Target, an AB hydrolase-1 domain-containing protein from Novosphingobium: MKLVFVHGWGFGADFWDRLRARLPRRDHAVEDRGYFGDPRPVEWEGPCVAVVHSFGAMRLLSEPPASLHALIAINGFDRFVAGEGFPGVDPRTLDAMMVRFGRAPEKTLRDFRSRCGTCQPFGPIRAEILGADLARMRSSDLRYVIAGLDIPMLSLQAADDQIVPAAMRAEAFAGSEQLERRVHPSAGHLLPLDDPAWCAAAISEFLENT

Starting design, a 72-residue minibinder: SLDEKLDKLTSEEYKLLLQILLDIMEENGLSDDDYDSEEYSGYESIFQFYEDQLYKFFNNPDFQKMIAERMQ

Co-folded model of the target and the binder:
Amino acid sequence: MKLVFVHGWGFGADFWDRLRARLPRRDHAVEDRGYFGDPRPVEWEGPCVAVVHSFGAMRLLSEPPASLHALIAINGFDRFVAGEGFPGVDPRTLDAMMVRFGRAPEKTLRDFRSRCGTCQPFGPIRAEILGADLARMRSSDLRYVIAGLDIPMLSLQAADDQIVPAAMRAEAFAGSEQLERRVHPSAGHLLPLDDPAWCAAAISEFLENT
Amino acid sequence: SLDEKLDKLTSEEYKLLLQILLDIMEENGLSDDDYDSEEYSGYESIFQFYEDQLYKFFNNPDFQKMIAERMQ
């Protein structure tokens, strides 16, 4: 069963390097949205398991592949902003980020990445796609997609996630009837970077039982 | 309250209000660069900092007039 990796906002394909190194007995396909270079889409042919991070969950759910056998979301969500019964991030917080991004995109991205827990430098950005994806995060509600998926699902969250607070992580993907949740006791929003061994163990256990 | 007034704005109206705030701050030699990531320790986010600035400017009739004219 092939694993297909989908990164979140403001990151790229190399986000997965540490986690993938811990899953050597599986076939991998790695998507790149093109925030820092040319996009590298993946071909969703044959049975696959998606491994998505953060906003990457919403990107997958916007057009779920017919071949999807299971979904593993790490620091993920099927809606980002508060509203319609979802205890998400205040919409004004994201609106303010969008305004700031329009005026100073590289600085806004740097500050966002710092809040996620990384100070690693990044190359020139493609601001247009980054900005458009912020707007998609602001306006999308994909909980109805989750409710309609009849597949096993694993949600990996982190107790110290500064992007996805406790109330929000408790409601993420709640429409799934086959949802397994695990919470890392001390990691943050970049769980695949901070404790890839923990992620790999949880993923391997989930795949063994699915 | 300011929070109640902001809740009545559409997303587009709120974004326009923030654009006006940031323009006025820049015209007065202020920027959110003076409010680097360390300033988050005194506020929950840069968003909270922006709303504090809005409160200060809302007590100025000239600022209220500028906002009304730009949001037409």

The site is a largely helical, arginine-rich face of the target. The starting binder sets acidic side chains against the target's R92, R100, R103 and K107, and lays its helices 2 and 4 over T93, A96 and V99. Throughout, residues numbered up to 72 are the binder's, and those from 80 upward are the target's. Every structure and every conclusion about binding here comes from computation, not measurement.

## Mutant 1

What happens with D3N and D7S in helix 1, plus F47Q and Y50F in helix 4?

Prediction: The effect is neutral, and the starting design remains the running best. Both salt bridges from helix 1 to the target's R92 disappear, while Q47 adds hydrogen bonds to D90 and T93. F50 rests on A96 as the tyrosine does, and Y43 now touches F80 and V89. Gains and losses may cancel.

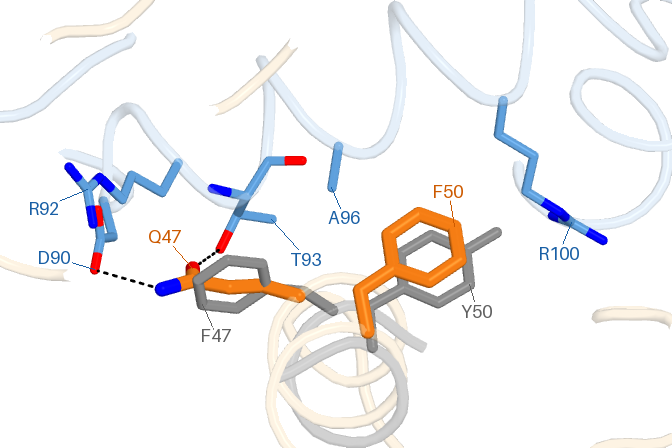
F47Q and Y50F near D90, R92, T93 and A96, with old side chains gray, new ones orange and target residues blue. These views use one predicted model apiece and draw its polar contacts as dashes; the text follows the consensus of the predictions, so the two can differ.

## Mutant 2

How do S11E, Y14W and Q19S in helix 2 fare alongside D32S in helix 3?

Prediction: They are expected to diminish binding sharply, and no reliable pose emerges. In the running best, S11 hydrogen-bonds to the target's D95, which a glutamate might repel, and Y14 lies against R92 and D95. The new serines probably cannot replace Q19's hydrogen bond to R103 or D32's salt bridge with R100.

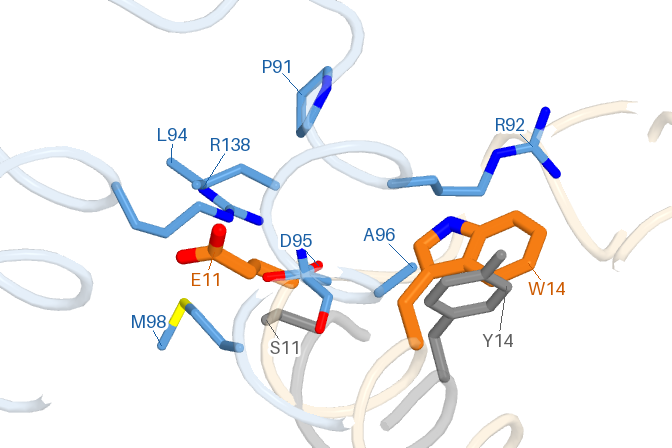
Y14W and S11E overlaid on the earlier pose, near R92, D95 and R138.

## Mutant 3

What follows from L6W, L18Y, D23S and E51M, spread over helices 1, 2 and 4?

Prediction: This mutant is far less likely to bind, by the model, which cannot place it confidently. The swaps remove the acids that pair with the target's R103 and R92. They also put bulky rings where L6 meets R92 and L18 meets A96 and V99, possibly crowding the interface.

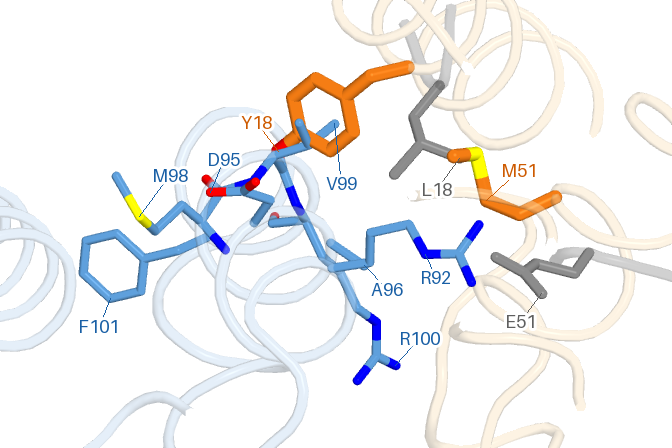
L18Y and E51M overlaid on the earlier pose, near R92, A96 and V99.

## Mutant 4

What do L18A and D23E, both in helix 2, do?

Prediction: The computed effect is strongly negative, again without a trustworthy pose. D23E keeps the charge that pairs with the target's R103, whereas L18A removes most of the side chain covering A96 and V99. Lost hydrophobic packing is the likelier cause, though neither swap is tested alone.

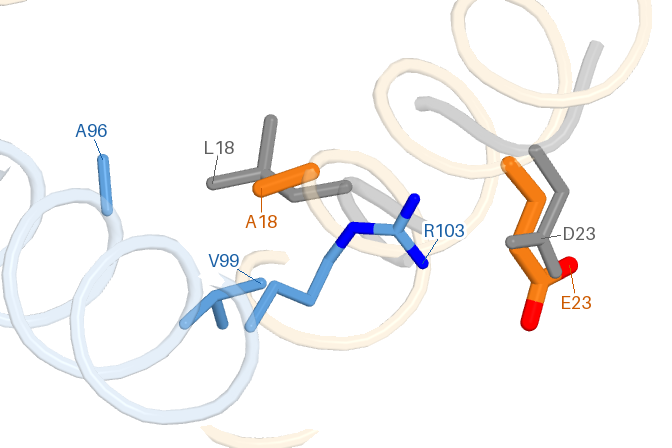
L18A and D23E beside A96, V99 and R103.

## Mutant 5

What comes of Q19N in helix 2 with Y43F in helix 4?

Prediction: The pair is predicted to boost binding, and this mutant becomes the running best. Y43 has no stable contact in the starting design, but F43 settles into a mostly hydrophobic target pocket formed by F80, V89, T93, M97, F112 and I163. Dropping the hydroxyl plausibly makes the ring easier to bury.

N19 keeps the hydrogen bond to R103 but leaves V99. Elsewhere, Y35 gains contact with R100 and D111, and S11 with R138, while D3 and L6 release R92. The pocket is the most persuasive explanation, although the swaps arrive together.

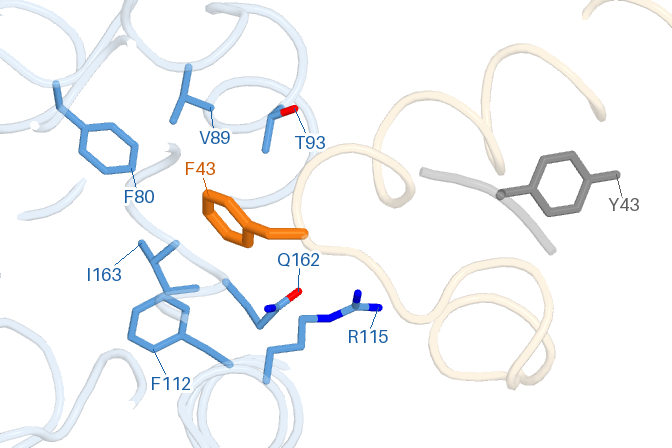
Y43F among F80, V89, T93, F112 and I163, with the old binder overlaid on the new pose.

## Mutant 6

How does the design respond to L22F and E26I in helix 2, D33K in helix 3 and F43Y in helix 4?

Prediction: Modelled binding diminishes greatly. With its hydroxyl back, residue 43 loses its hold on the pocket. E26I and D33K also erase salt bridges with the target's R103 and K107. F22 reaches V99 as well as R103, apparently too little to compensate.

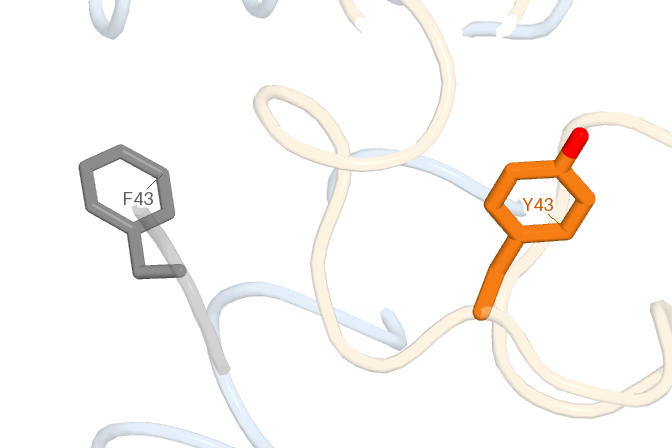
F43Y with the old binder overlaid on the new pose, and no target residue near enough to draw.

## Mutant 7

What is the effect of S41P, in the loop before helix 4, with S45G inside that helix?

Prediction: Expected binding is about the same, so the running best stands. P41 loses the serine's backbone hydrogen bond to the target's R115, and G45, replacing a serine with no stable contact, only grazes that arginine. A new backbone hydrogen bond between F43 and Q162 may offset the loss.

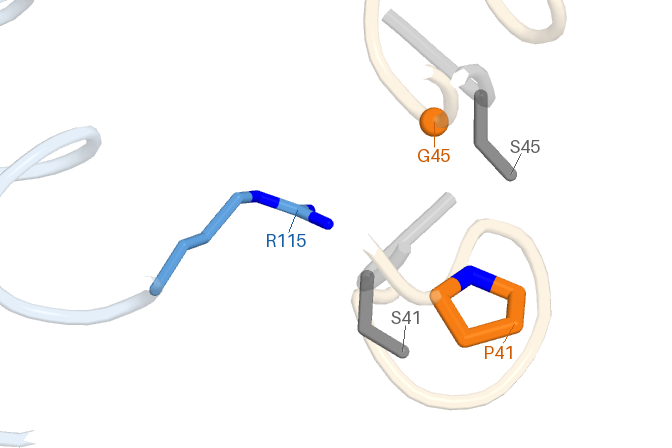
S41P and S45G beside R115.

## Mutant 8

Where do S37P, in the loop after helix 3, and F47E, in helix 4, take the design?

Prediction: It is less likely to bind, by the model. Residue 37 makes no lasting contact either way. F47 lies against the target's D90, R92 and T93, whereas E47 touches T93 and A96 and forms no salt bridge with R92. A negative charge may sit poorly so near D90.

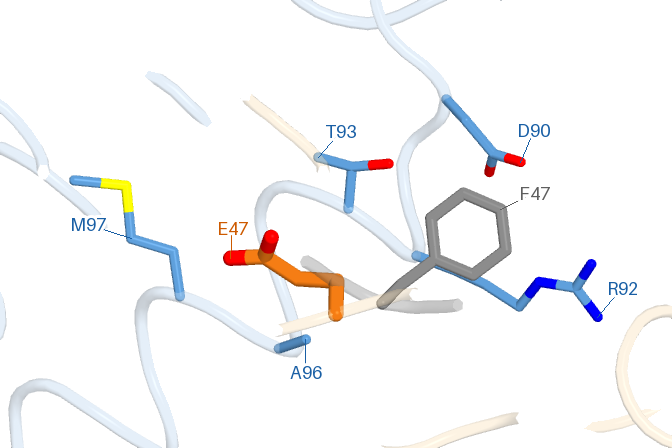
F47E near D90, R92, T93 and A96.

## Mutant 9

What about L9M and T10S, in the loop before helix 2, with F43Y and F47E in helix 4?

Prediction: The computed effect is negative. Neither loop position holds the target before or after. Y43 again fails to engage the pocket, and E47 again gives up D90 and R92 for A96, so the helix 4 swaps are the stronger suspects.

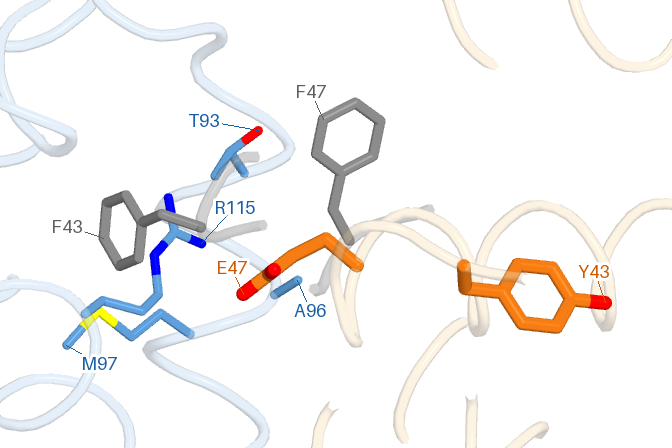
F43Y and F47E near T93, A96, M97 and R115, with the old binder overlaid on the new pose.

## Mutant 10

How do K15L and E26H in helix 2 combine with E44V and F47Y in helix 4?

Prediction: They are predicted to diminish binding severely, leaving no credible pose. In the running best, K15 lies across the target's D95 and V99, suiting a side chain with a greasy stem and a positive tip, and E26 pairs with R103. Both charges are removed. V44 and Y47 alter the surface facing T93, with unknown consequences.

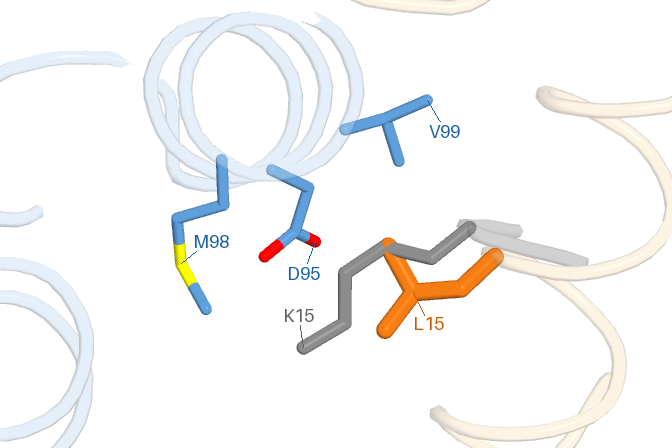
K15L beside D95, M98 and V99.

## Mutant 11

What results from S11K, L18I, D32E and F43I, across helices 2 to 4?

Prediction: The modelled effect is large and negative. I43 touches the target's F112 and I163 but no longer F80, V89, T93 or M97, suggesting that hydrophobicity without the ring's shape is insufficient. K11 loses the serine's hydrogen bonds to D95 and R138. I18 preserves the leucine's packing, and E32 keeps its salt bridges but approaches the like-charged D111.

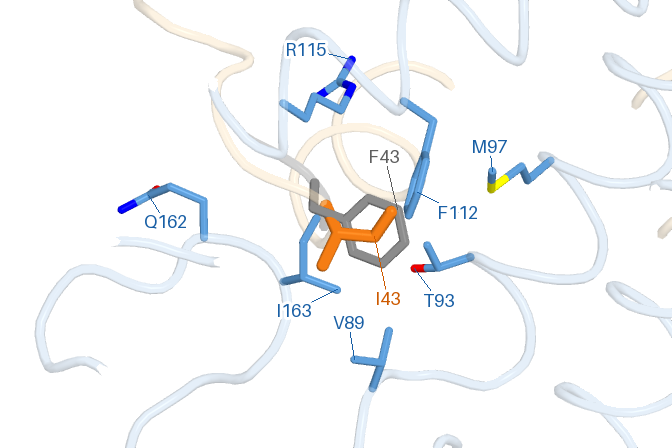
F43I among V89, T93, M97, F112 and I163.

## Mutant 12

What happens when N19D and L22A in helix 2 join E44Y and F47W in helix 4?

Prediction: The mutant is much less likely to bind, by the model. Yet D19 turns a hydrogen bond with the target's R103 into a salt bridge, A22 still touches R103, Y44 gains packing on V89 and T93, and W47 stays against R92 and T93. W47 leaves D90 and S41 releases R115, but the contacts do not explain so large a drop.

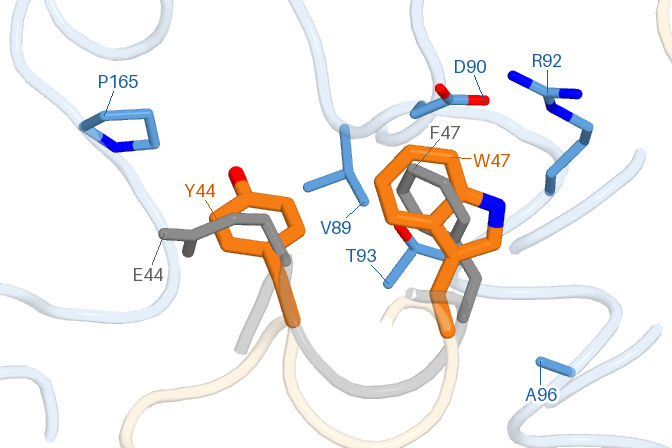
F47W and E44Y near V89, D90, R92 and T93.

## Mutant 13

How does N19L in helix 2 fare with Y40F in the loop before helix 4?

Prediction: Binding is predicted to diminish. L19 trades the hydrogen bond to the target's R103 for packing on V99. F40 loses its backbone hydrogen bond to R115, as does Y35, which hints that this stretch moves. The new nonpolar contact seemingly cannot repay the polar losses.

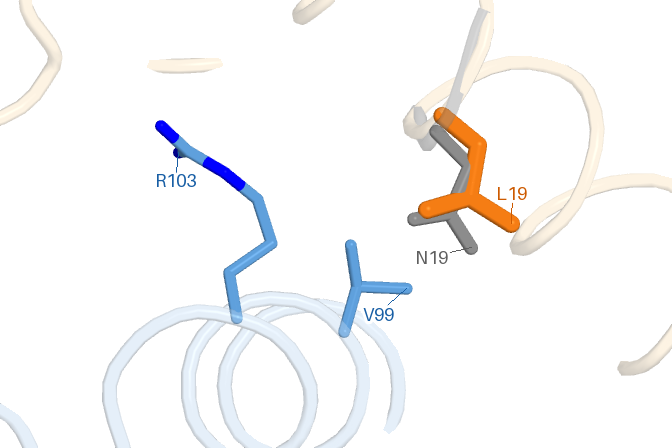
N19L beside V99 and R103.

## Mutant 14

What do S11R in helix 2, S41G in the loop before helix 4, and F43L and E51V in that helix do?

Prediction: The computed effect is heavily negative, and the binder shifts position. L43 meets the target's T93 and R115 instead of filling the pocket. G41 loses the hydrogen bond to R115, and V51 the salt bridge with R92. R11 pairs with D95 but brings positive charge close to R138.

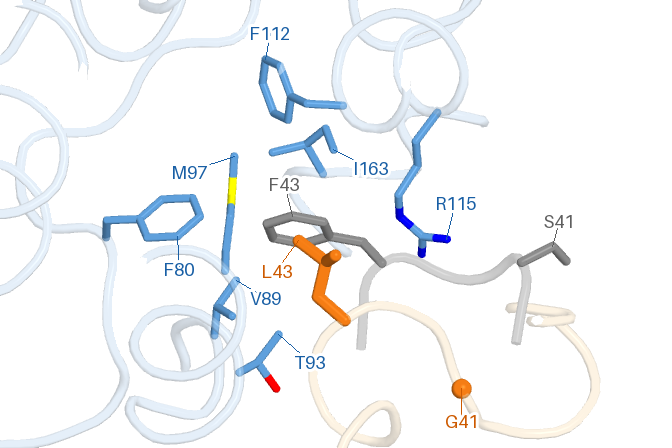
F43L and S41G near F80, T93, F112 and R115.

## Mutant 15

What follows from T10S before helix 2, L22E within it, and E44D and F47N in helix 4?

Prediction: The predicted effect is positive, and all four swaps pass into a new running best. N47 keeps contact with the target's R92 and hydrogen-bonds to T93, including its backbone. A neutral amide plausibly suits this polar edge, and Q47 bonds similarly in mutant 1.

E22 lies against R103 like the leucine, with compatible charge but no salt bridge. S10 still makes no stable contact, and D44 merely brushes T93. D3 and L6 regain R92, and Y35 adds a hydrogen bond to R115. No single swap can claim the gain.

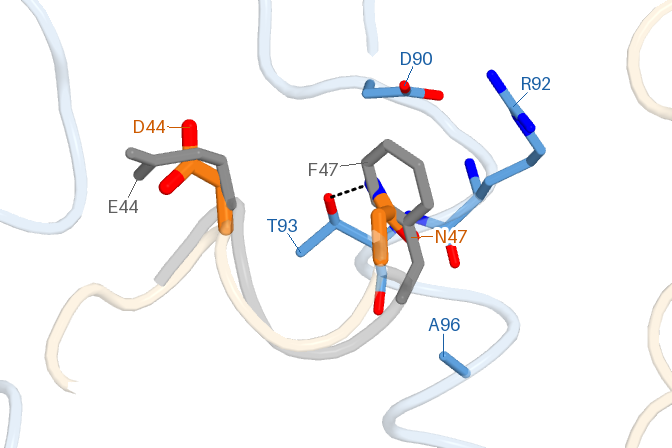
F47N and E44D near D90, R92, T93 and A96.

## Mutant 16

What comes of K15Q and E22D in helix 2, with D44E and N47K in helix 4?

Prediction: These swaps are expected to diminish binding drastically, and no dependable pose is found. K15Q removes the positive charge beside the target's D95. N47K replaces the amide that bonds to T93 with a cation that R92 might repel. The two exchanges between acids look milder, but cannot be cleared.

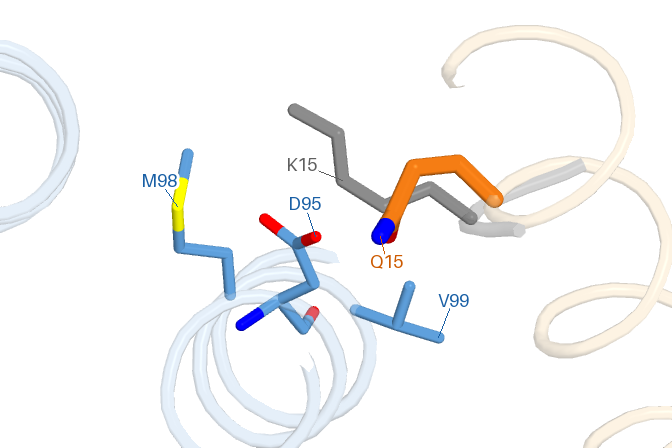
K15Q overlaid on the earlier pose, beside D95, M98 and V99.

## Mutant 17

How does the design respond to S37P, in the loop after helix 3, with S45G in helix 4?

Prediction: The modelled effect is neutral, and neither swap is kept. Neither serine holds the target, nor does G45, but P37 touches D111 and its backbone hydrogen-bonds to R115. D34 replaces D32 as the partner of R100, and D36 loses K107. The contacts seem to be reshuffled without net gain.

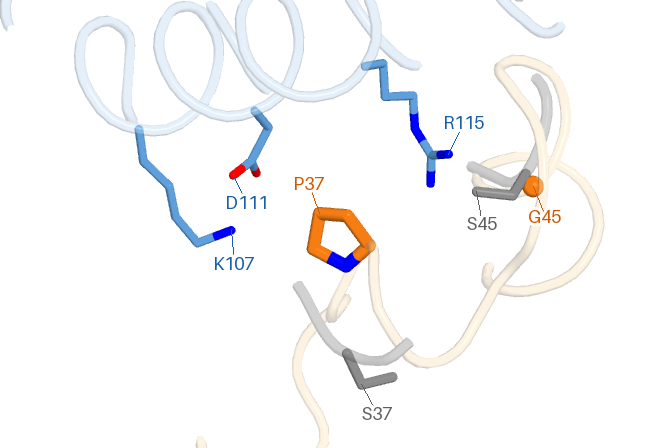
S37P and S45G near K107, D111 and R115, with the old binder overlaid on the new pose.

## Mutant 18

What is the effect of E12D and L16E in helix 2, with F43P and I46A in helix 4?

Prediction: Binding is far less likely, by the model. Positions 12 and 16 have no lasting target contact either way. P43 abandons the pocket, and A46 only skims R100 where isoleucine covers T93, A96 and R100. Y40's hydrogen bond to R115 also goes. Stripping helix 4 of hydrophobic bulk is the probable cause.

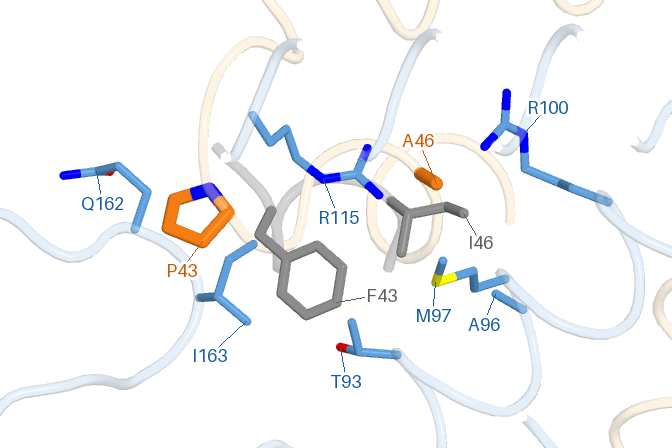
F43P and I46A near T93, A96, M97, R100 and I163.

## The resulting design

The overall best is mutant 15, which carries T10S, Q19N, L22E, Y43F, E44D and F47N. It has a confidently modelled interface and is far more likely to bind than the starting design, by the model.

Final sequence: SLDEKLDKLSSEEYKLLLNILEDIMEENGLSDDDYDSEEYSGFDSINQFYEDQLYKFFNNPDFQKMIAERMQ

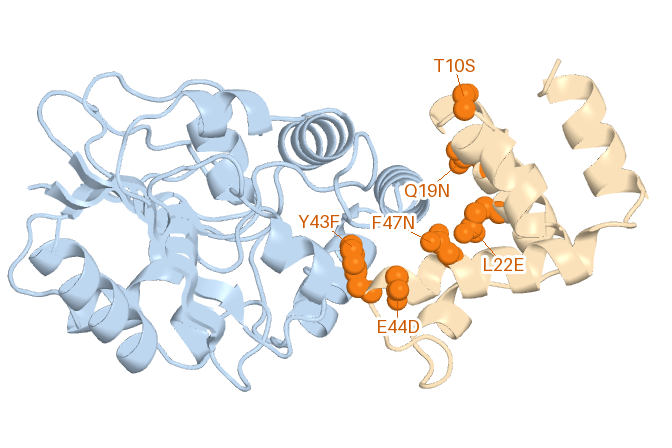
The whole final complex, with the target pale blue, the binder pale orange and side chains that differ from the start as orange spheres.

## What this target wants

The predictions favor hydrophobic anchors surrounded by polar contacts, although every mutant combines swaps, so single-position preferences remain inferences. Binder position 43 is best served by phenylalanine, filling the pocket of F80, V89, T93, M97, F112 and I163. Every mutant replacing it with tyrosine, isoleucine, leucine or proline fares worse. L18 covers A96 and V99, while I46 and Y50 cover A96 and R100.

Around these anchors, the model favors acids facing the target's basic residues: D23 and E26 at R103, D32 at R100, and E51 at R92, where D3 and D7 seem more dispensable. It favors neutral amides at 19 and 47 for R103 and T93, serine at 11 and lysine at 15 beside D95, and a backbone at 40 to 42 that hydrogen-bonds to R115.

The predictions argue against shrinking or enlarging L18, trimming I46, placing a charge at 11 or 47, and removing the charges at 15 and 26.